Mutational analysis of a nanobody designed against ammonia monooxygenase

Target, bacterial ammonia monooxygenase (possibly a single domain): MSKVREIKSSLNETKLLFECPGCGYAHVVDSRWNFNDDFDKPTFSPSVLVNKDDSTRRCHSFVTDGKIRFLDDCYHELAGKTVDLPDLDLDEWE

Starting nanobody, numbered sequentially along the chain: QVQLVETGGGLVQAGGSLRLSCAASGRSISNAPMAWFRQAPGTEREFVALINRVDRTNYADSVKGRFVISRDNDKNMAYLQMNSLKSEDTAIYYCGAARYLDADLYDDAEGYKYWGQGTQVTVSS

Structure prediction before any mutation:
Amino acid sequence: MSKVREIKSSLNETKLLFECPGCGYAHVVDSRWNFNDDFDKPTFSPSVLVNKDDSTRRCHSFVTDGKIRFLDDCYHELAGKTVDLPDLDLDEWE
Amino acid sequence: QVQLVETGGGLVQAGGSLRLSCAASGRSISNAPMAWFRQAPGTEREFVALINRVDRTNYADSVKGRFVISRDNDKNMAYLQMNSLKSEDTAIYYCGAARYLDADLYDDAEGYKYWGQGTQVTVSS
């Protein structure tokens, strides 16, 4: 089951989207990240950092082999924990 | 396809309350991010409130403490309880939804793929 999907920016750049179980939003990475090309067990490097300068919404994680490990500086209750990335349901709204 | 229909708008005096409803049909939207935006004549759509997949909420500063977003996943409904209404709250209110909402676009209309037709809220002094 895919945990990542490709999307296109307005500049026709390919980006990758995954659902974050901690904050309840999707996160988007681009060509600045290395991706192992495995949509079922994705690995991205380096870490994913969202809202770096706003500690009330900061989410900081490593995505490895289909799991997401949250660092302690995340604002949500999964800080410091590792969980599976959610499978994406890609077809019902598209 | 997902279809969204807003109801509950109307004319109300300043200081009053209204409750808006957003009914979804066509497909299940269970736990999908849902938001309310509003638009007054001559302006862009303005973010009002969001409830995301894990039920975290966000509010525009202009409505904090007065408006409450909620949802009922069993009924495929989202709600906006609007209290202490002011004349500046007069607008068409739109319900929006996204399958997956980019964290960077939660308060931007571009983050939402599906929209209702809008319901008019008019607050008289």

All structures and effects described here were predicted, and none comes from a binding measurement.

(1) A98→V, in CDR3 of the starting nanobody, was predicted to boost binding. Alanine and valine both lay at the fringe of target W93, and the neighboring binder residue R99 lost a hydrogen bond to the backbone of target D89. These contacts did not explain the gain, although the larger, β-branched side chain may have steadied the base of the loop. This mutant became the template.

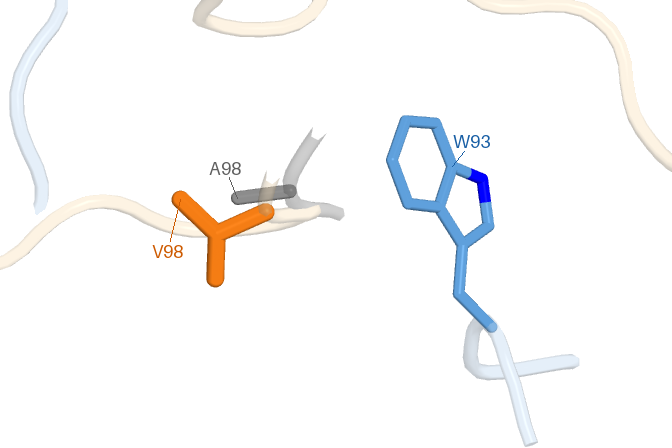
A98→V beside target W93, with the old side chain in gray, the new one in orange and target residues in blue. The close-ups each come from a single predicted structure, whose polar contacts are dashed; the text goes by what most predictions agree on, which may be fewer bonds.

(2) R99→L, in CDR3, was predicted to be roughly neutral. Leucine rested against target W93 as arginine had, which suggested that a nonpolar side chain could supply this contact without a positive charge. The template was unchanged.

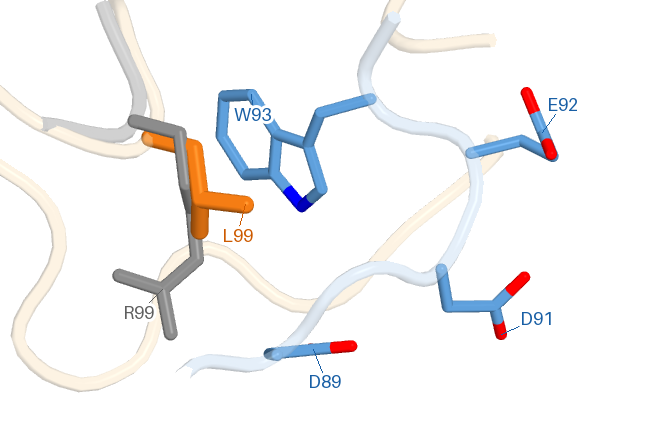
R99→L with target D89, D91, E92 and W93.

(3) L50→I/Y106→R ranked far lower than the template and was discarded. Binder L50 in CDR2 and Y106 in CDR3 had both lain against target Y25, but the mutant could not be placed reliably on the target. Isoleucine may have fitted the ring poorly, or arginine may have been repelled by nearby target R57; the two effects could not be separated.

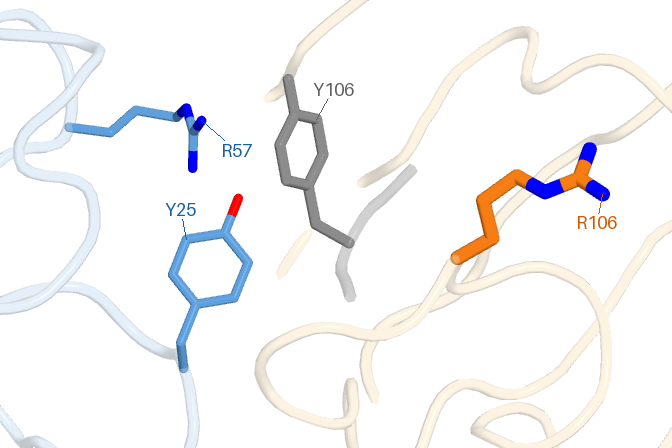
Y106→R with target Y25 and R57, the mutant superposed on the template's pose.

(4) Predicted affinity fell sharply with A97→V, at the base of CDR3. Valine still touched target W93, as alanine had, but the nanobody shifted on the target. The space beside the indole ring probably accommodated a methyl group and little more. The template kept A97.

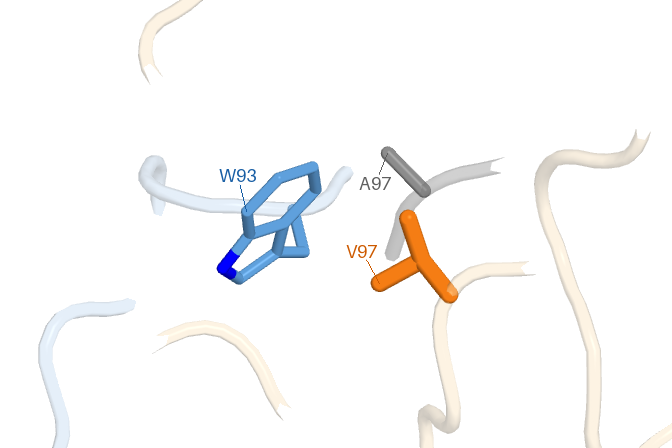
A97→V beside target W93.

(5) V54→L, in CDR2, was predicted to be beneficial. Valine had reached only target G24, whereas leucine also covered C23. Binder R56 gained hydrogen bonds to the backbone of target G22 and C23, as well as side-chain contact with C23. Glycines leave the main chain exposed, and the longer leucine appeared to fit this surface better and help seat the loop. The mutant became the template.

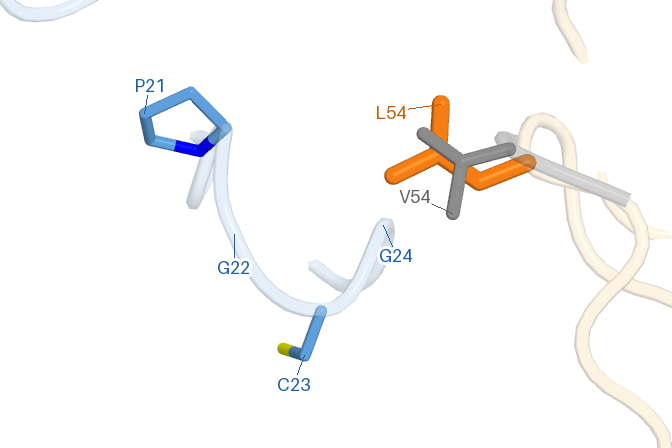
V54→L with target P21, G22, C23 and G24.

(6) Predicted affinity rose with the CDR3 mutations R99→L/A103→E. In this template, R99 had formed a salt bridge with target D89; leucine gave it up but lay against both D89 and W93. E103 kept alanine's contact with target Y25 and its main-chain hydrogen bond with A26, and added a hydrogen bond to N51 and a salt bridge with R57.

Elsewhere, binder N52 gained a hydrogen bond to the target G24 backbone, L54 reached G22, and I29 touched W93 while R27 left it. Because R99→L alone had been neutral on an earlier template, glutamate was the likelier source of the gain. Both mutations were carried forward in the new template.

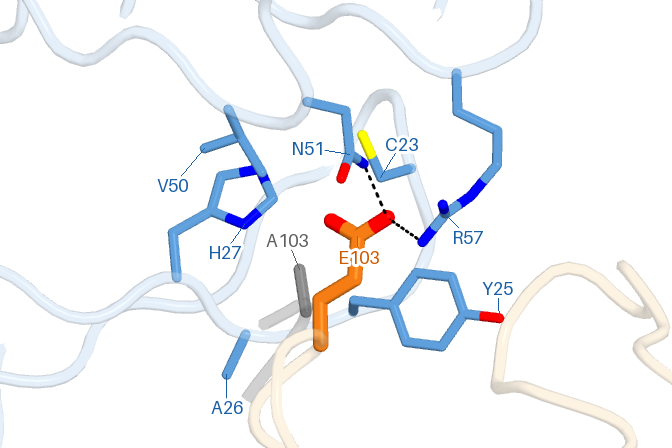
A103→E with target C23, Y25, A26, H27, V50, N51 and R57.

(7) R53→G, in CDR2, was predicted to diminish binding. Arginine had formed a salt bridge with target E19 and rested on G24, whereas glycine only grazed G24. Loss of the charge pair was a plausible cause, perhaps together with a more flexible loop. R53 was retained.

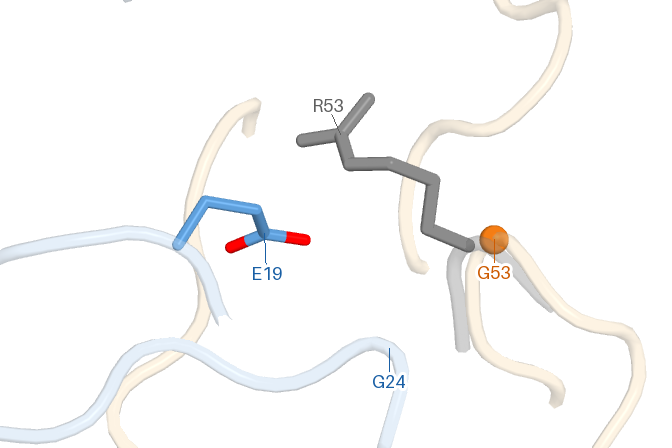
R53→G with target E19 and G24.

(8) N52→D, also in CDR2, was predicted to be strongly deleterious and was rejected. Asparagine had hydrogen-bonded to the backbone of target C23 and G24 and touched G24 and Y25. Aspartate contacted only Y25, with which it formed a hydrogen bond. Binder R53 lost contact with G24, and L54 with G22 and C23; a new salt bridge from binder K113 to target E94 did not compensate. An amide can donate hydrogen bonds to backbone carbonyls and a carboxylate cannot, which probably explained the loosening of CDR2.

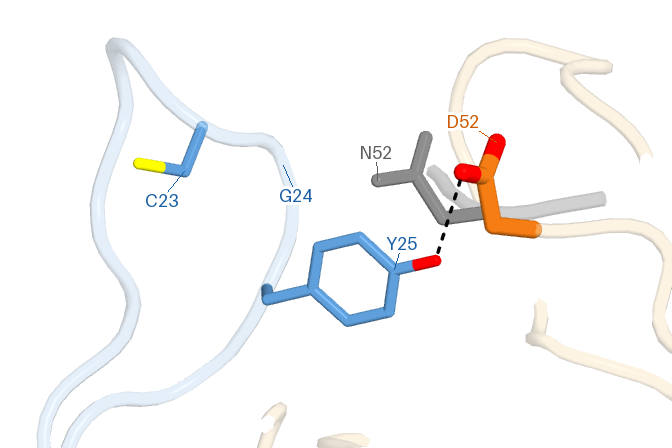
N52→D with target C23, G24 and Y25.

(9) The L54→I mutant ranked lower than the template, which was kept. Isoleucine preserved the contacts with target C23 and G24 but did not reach G22. Like the original valine, it branches at the β-carbon, so leucine's advantage appeared to lie in shape and reach rather than hydrophobicity alone.

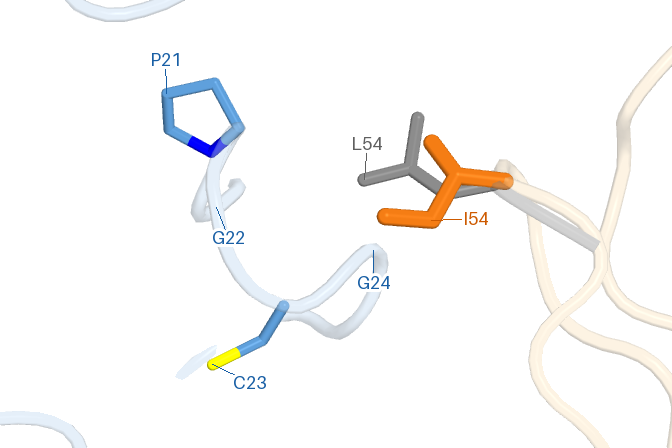
L54→I with target P21, G22, C23 and G24.

(10) Predicted affinity was much lower for R53→K/E103→A. Lysine maintained the salt bridge with target E19 and the contact with G24. Alanine kept the contacts with Y25 and A26 but lost those with N51 and R57. Binder N52 also lost its hydrogen bond to G24, and L54 left G22, while R27 and Y106 picked up contacts with target W93 and R57, respectively. The losses mirrored the gains of mutant 6 and pointed toward position 103, but a cost from lysine could not be excluded. Neither mutation was kept.

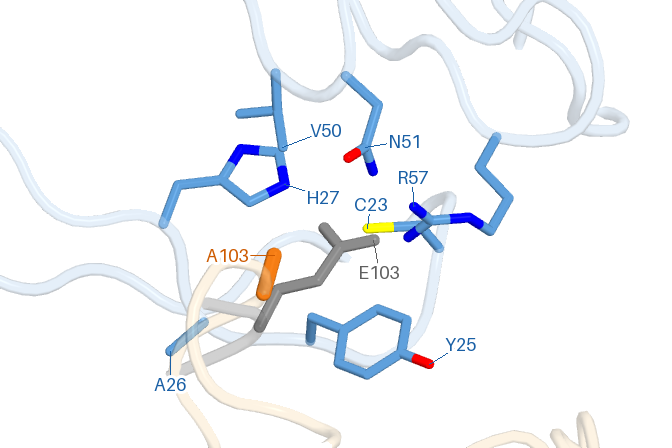
E103→A with target C23, Y25, A26, H27, V50, N51 and R57.

(11) Y106→V left predicted affinity essentially unchanged. In this template, tyrosine made only glancing contact with target Y25 and R57, and valine settled against Y25. The aromatic ring therefore seemed dispensable, although this did not reveal which mutation had harmed mutant 3. The template kept Y106.

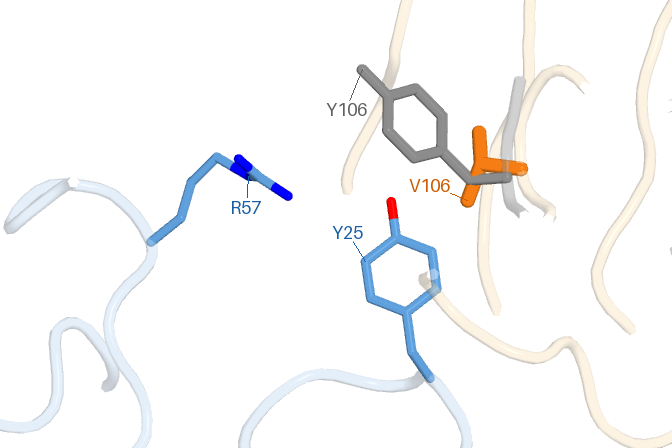
Y106→V with target Y25 and R57.

(12) L54→I/D102→P was predicted to diminish binding and was not adopted. Isoleucine again failed to reach target G22. In CDR3, proline touched target V28 as aspartate had, but the adjacent E103 lost its main-chain hydrogen bond with A26, possibly because proline constrained the loop. Binder R27 gained a salt bridge with target D89. Since L54→I was deleterious alone, proline's own effect remained uncertain, beyond its failure to rescue the mutant.

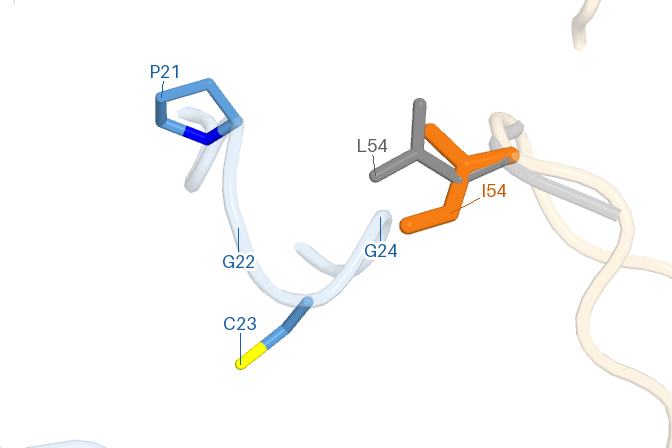
L54→I with target P21, G22, C23 and G24.

(13) A large fall in predicted affinity followed L101→S, in CDR3. Leucine had lain against target Y25 while its main chain hydrogen-bonded with that of A26. With serine, no dependable binding pose emerged. Serine can form the same main-chain bond, so the hydrophobic side chain was probably what held this segment against the target strand. L101 was retained.

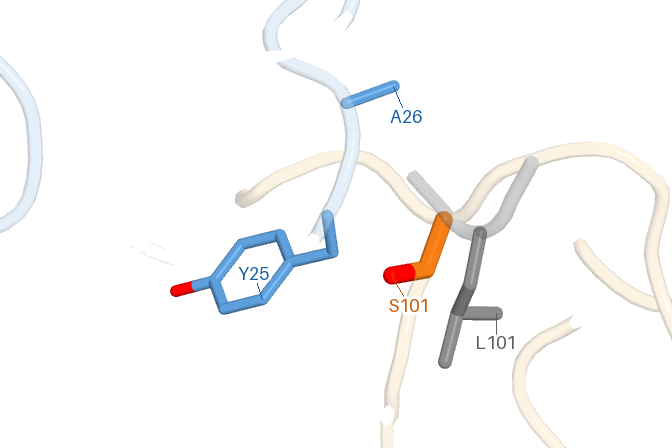
L101→S with target Y25 and A26.

(14) E103→W was predicted to be deleterious. Tryptophan preserved the hydrogen bonds with target A26 and N51 and spread across Y25, V50, N51 and R57, but could not form the salt bridge. Binder N58 gained a hydrogen bond to target R57, while R53 lost contact with G24, L54 with G22, and R56 its hydrogen bond to Y75. The bulky ring may have enlarged its own contact area at the expense of CDR2. The template was unchanged.

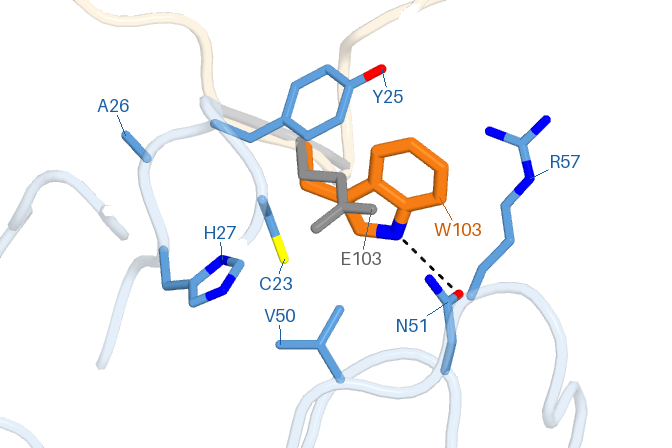
E103→W with target C23, Y25, A26, H27, V50, N51 and R57.

(15) V98→I/E103→V ranked far lower and was discarded. Isoleucine remained peripheral to target W93, like the valine it replaced. V103 touched only target V50, having lost glutamate's interactions with Y25, A26, N51 and R57. The visible damage thus centered on position 103, where a branched, nonpolar residue may have suited the site poorly, but neither mutation was tested alone.

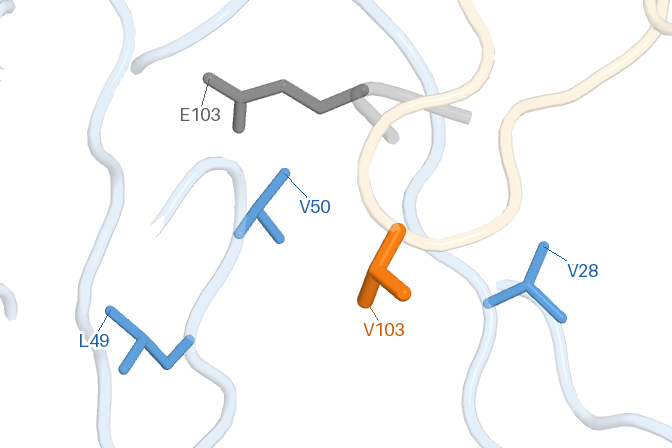
E103→V with target V28, L49 and V50, the template superposed on the mutant's pose.

(16) N58→T, in CDR2, had no appreciable effect on predicted affinity. Both side chains only brushed target Y25, consistent with a tolerant position at the rim of the interface. Binder R27 regained contact with target W93 without evident benefit. The template kept N58.

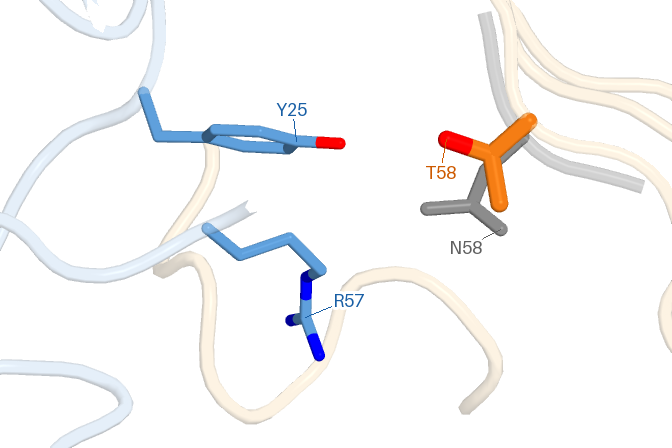
N58→T with target Y25 and R57.

(17) R27→Y/Y114→L was predicted to diminish binding severely. R27, in CDR1, had touched target E92, and Y114, in CDR3, had lain against W93 and hydrogen-bonded to its backbone. Neither replacement held a stable contact with the target. The nanobody shifted, and binder I29 and A32 also lost W93. Disruption of the pocket around this tryptophan was the likely cause, although the share of each mutation was unknown. Both were rejected.

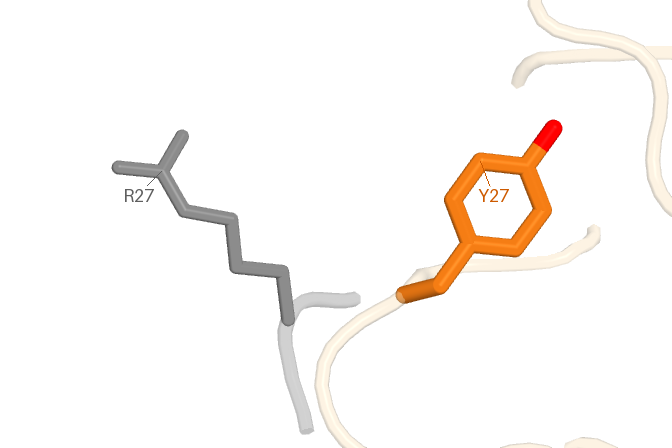
R27→Y, the template superposed on the mutant's pose, with no target residue near enough to be drawn.

(18) Predicted affinity was about the same with E103→N. Asparagine kept the contact with target Y25 and the hydrogen bonds with A26 and N51, and also touched V50, but lacked the salt bridge with R57. The charge pair therefore appeared optional. Taken with the other substitutions here, this suggested a preference for a moderately sized polar residue able to bond with N51. The template retained E103.

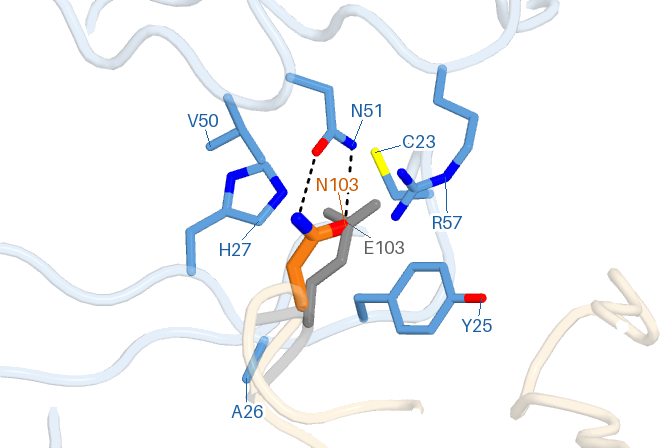
E103→N with target C23, Y25, A26, H27, V50, N51 and R57.

(19) R56→Q, in CDR2, ranked about level with the template and did not replace it. Arginine had hydrogen-bonded to target Y75 and the backbone of G22 and C23, rested against Y75, and formed a salt bridge with E77. Glutamine made hydrogen bonds only to Y75 and R57. Binder R53 gained a main-chain hydrogen bond with target G24, while N52 lost its bond to G24 and L54 its contact with G22. The new bonds may have offset the losses, or arginine's many contacts may have contributed little.

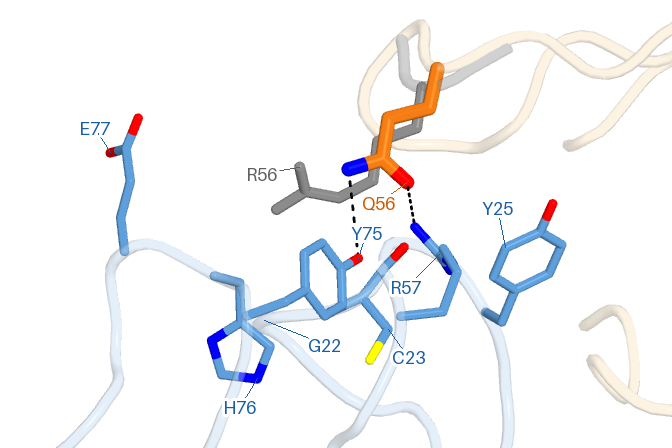
R56→Q with target G22, C23, Y25, R57, Y75, H76 and E77.

The best design was mutant 6, which carried V54→L/A98→V/R99→L/A103→E. It ranked far higher than the starting nanobody, and its interface was predicted with confidence.

Final nanobody: QVQLVETGGGLVQAGGSLRLSCAASGRSISNAPMAWFRQAPGTEREFVALINRLDRTNYADSVKGRFVISRDNDKNMAYLQMNSLKSEDTAIYYCGAVLYLDEDLYDDAEGYKYWGQGTQVTVSS

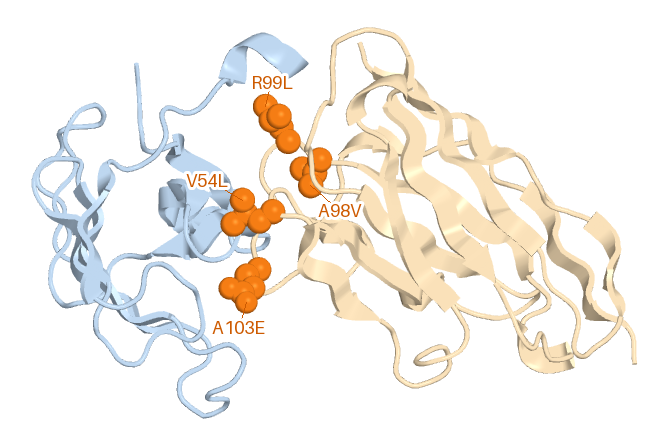
The final complex, with the target in pale blue, the binder in pale orange and side chains differing from the start as orange spheres.

The predictions favored a binder that held two regions of the target. The first ran from G22 to A26. There, CDR2 was best served by a hydrogen-bond donor at 52 (asparagine) for the exposed backbone, leucine at 54 to cover G22 through G24, and arginine at 53 to pair with target E19. CDR3 benefited from a hydrophobic residue at 101 (leucine) against target Y25, main-chain pairing with A26, and glutamate or asparagine at 103 to reach N51.

The second region was target W93, enclosed by binder V2, I29, A32, A97, L99 and Y114. The predictions favored alanine at 97 and valine over alanine at 98, along with keeping R27 and Y114, which were tested only together. Binder Y100 also contacted target L17, E19, L88 and D89, but was never varied.

Positions 56, 58, 99 and 106 each tolerated a substitution, and the salt bridges with target R57, E77 and D89 appeared dispensable. The predictions argued against a carboxylate at 52, glycine at 53, β-branching at 54, added bulk at 97, a small polar residue at 101, tryptophan at 103, and changing L50 and Y106 together to isoleucine and arginine.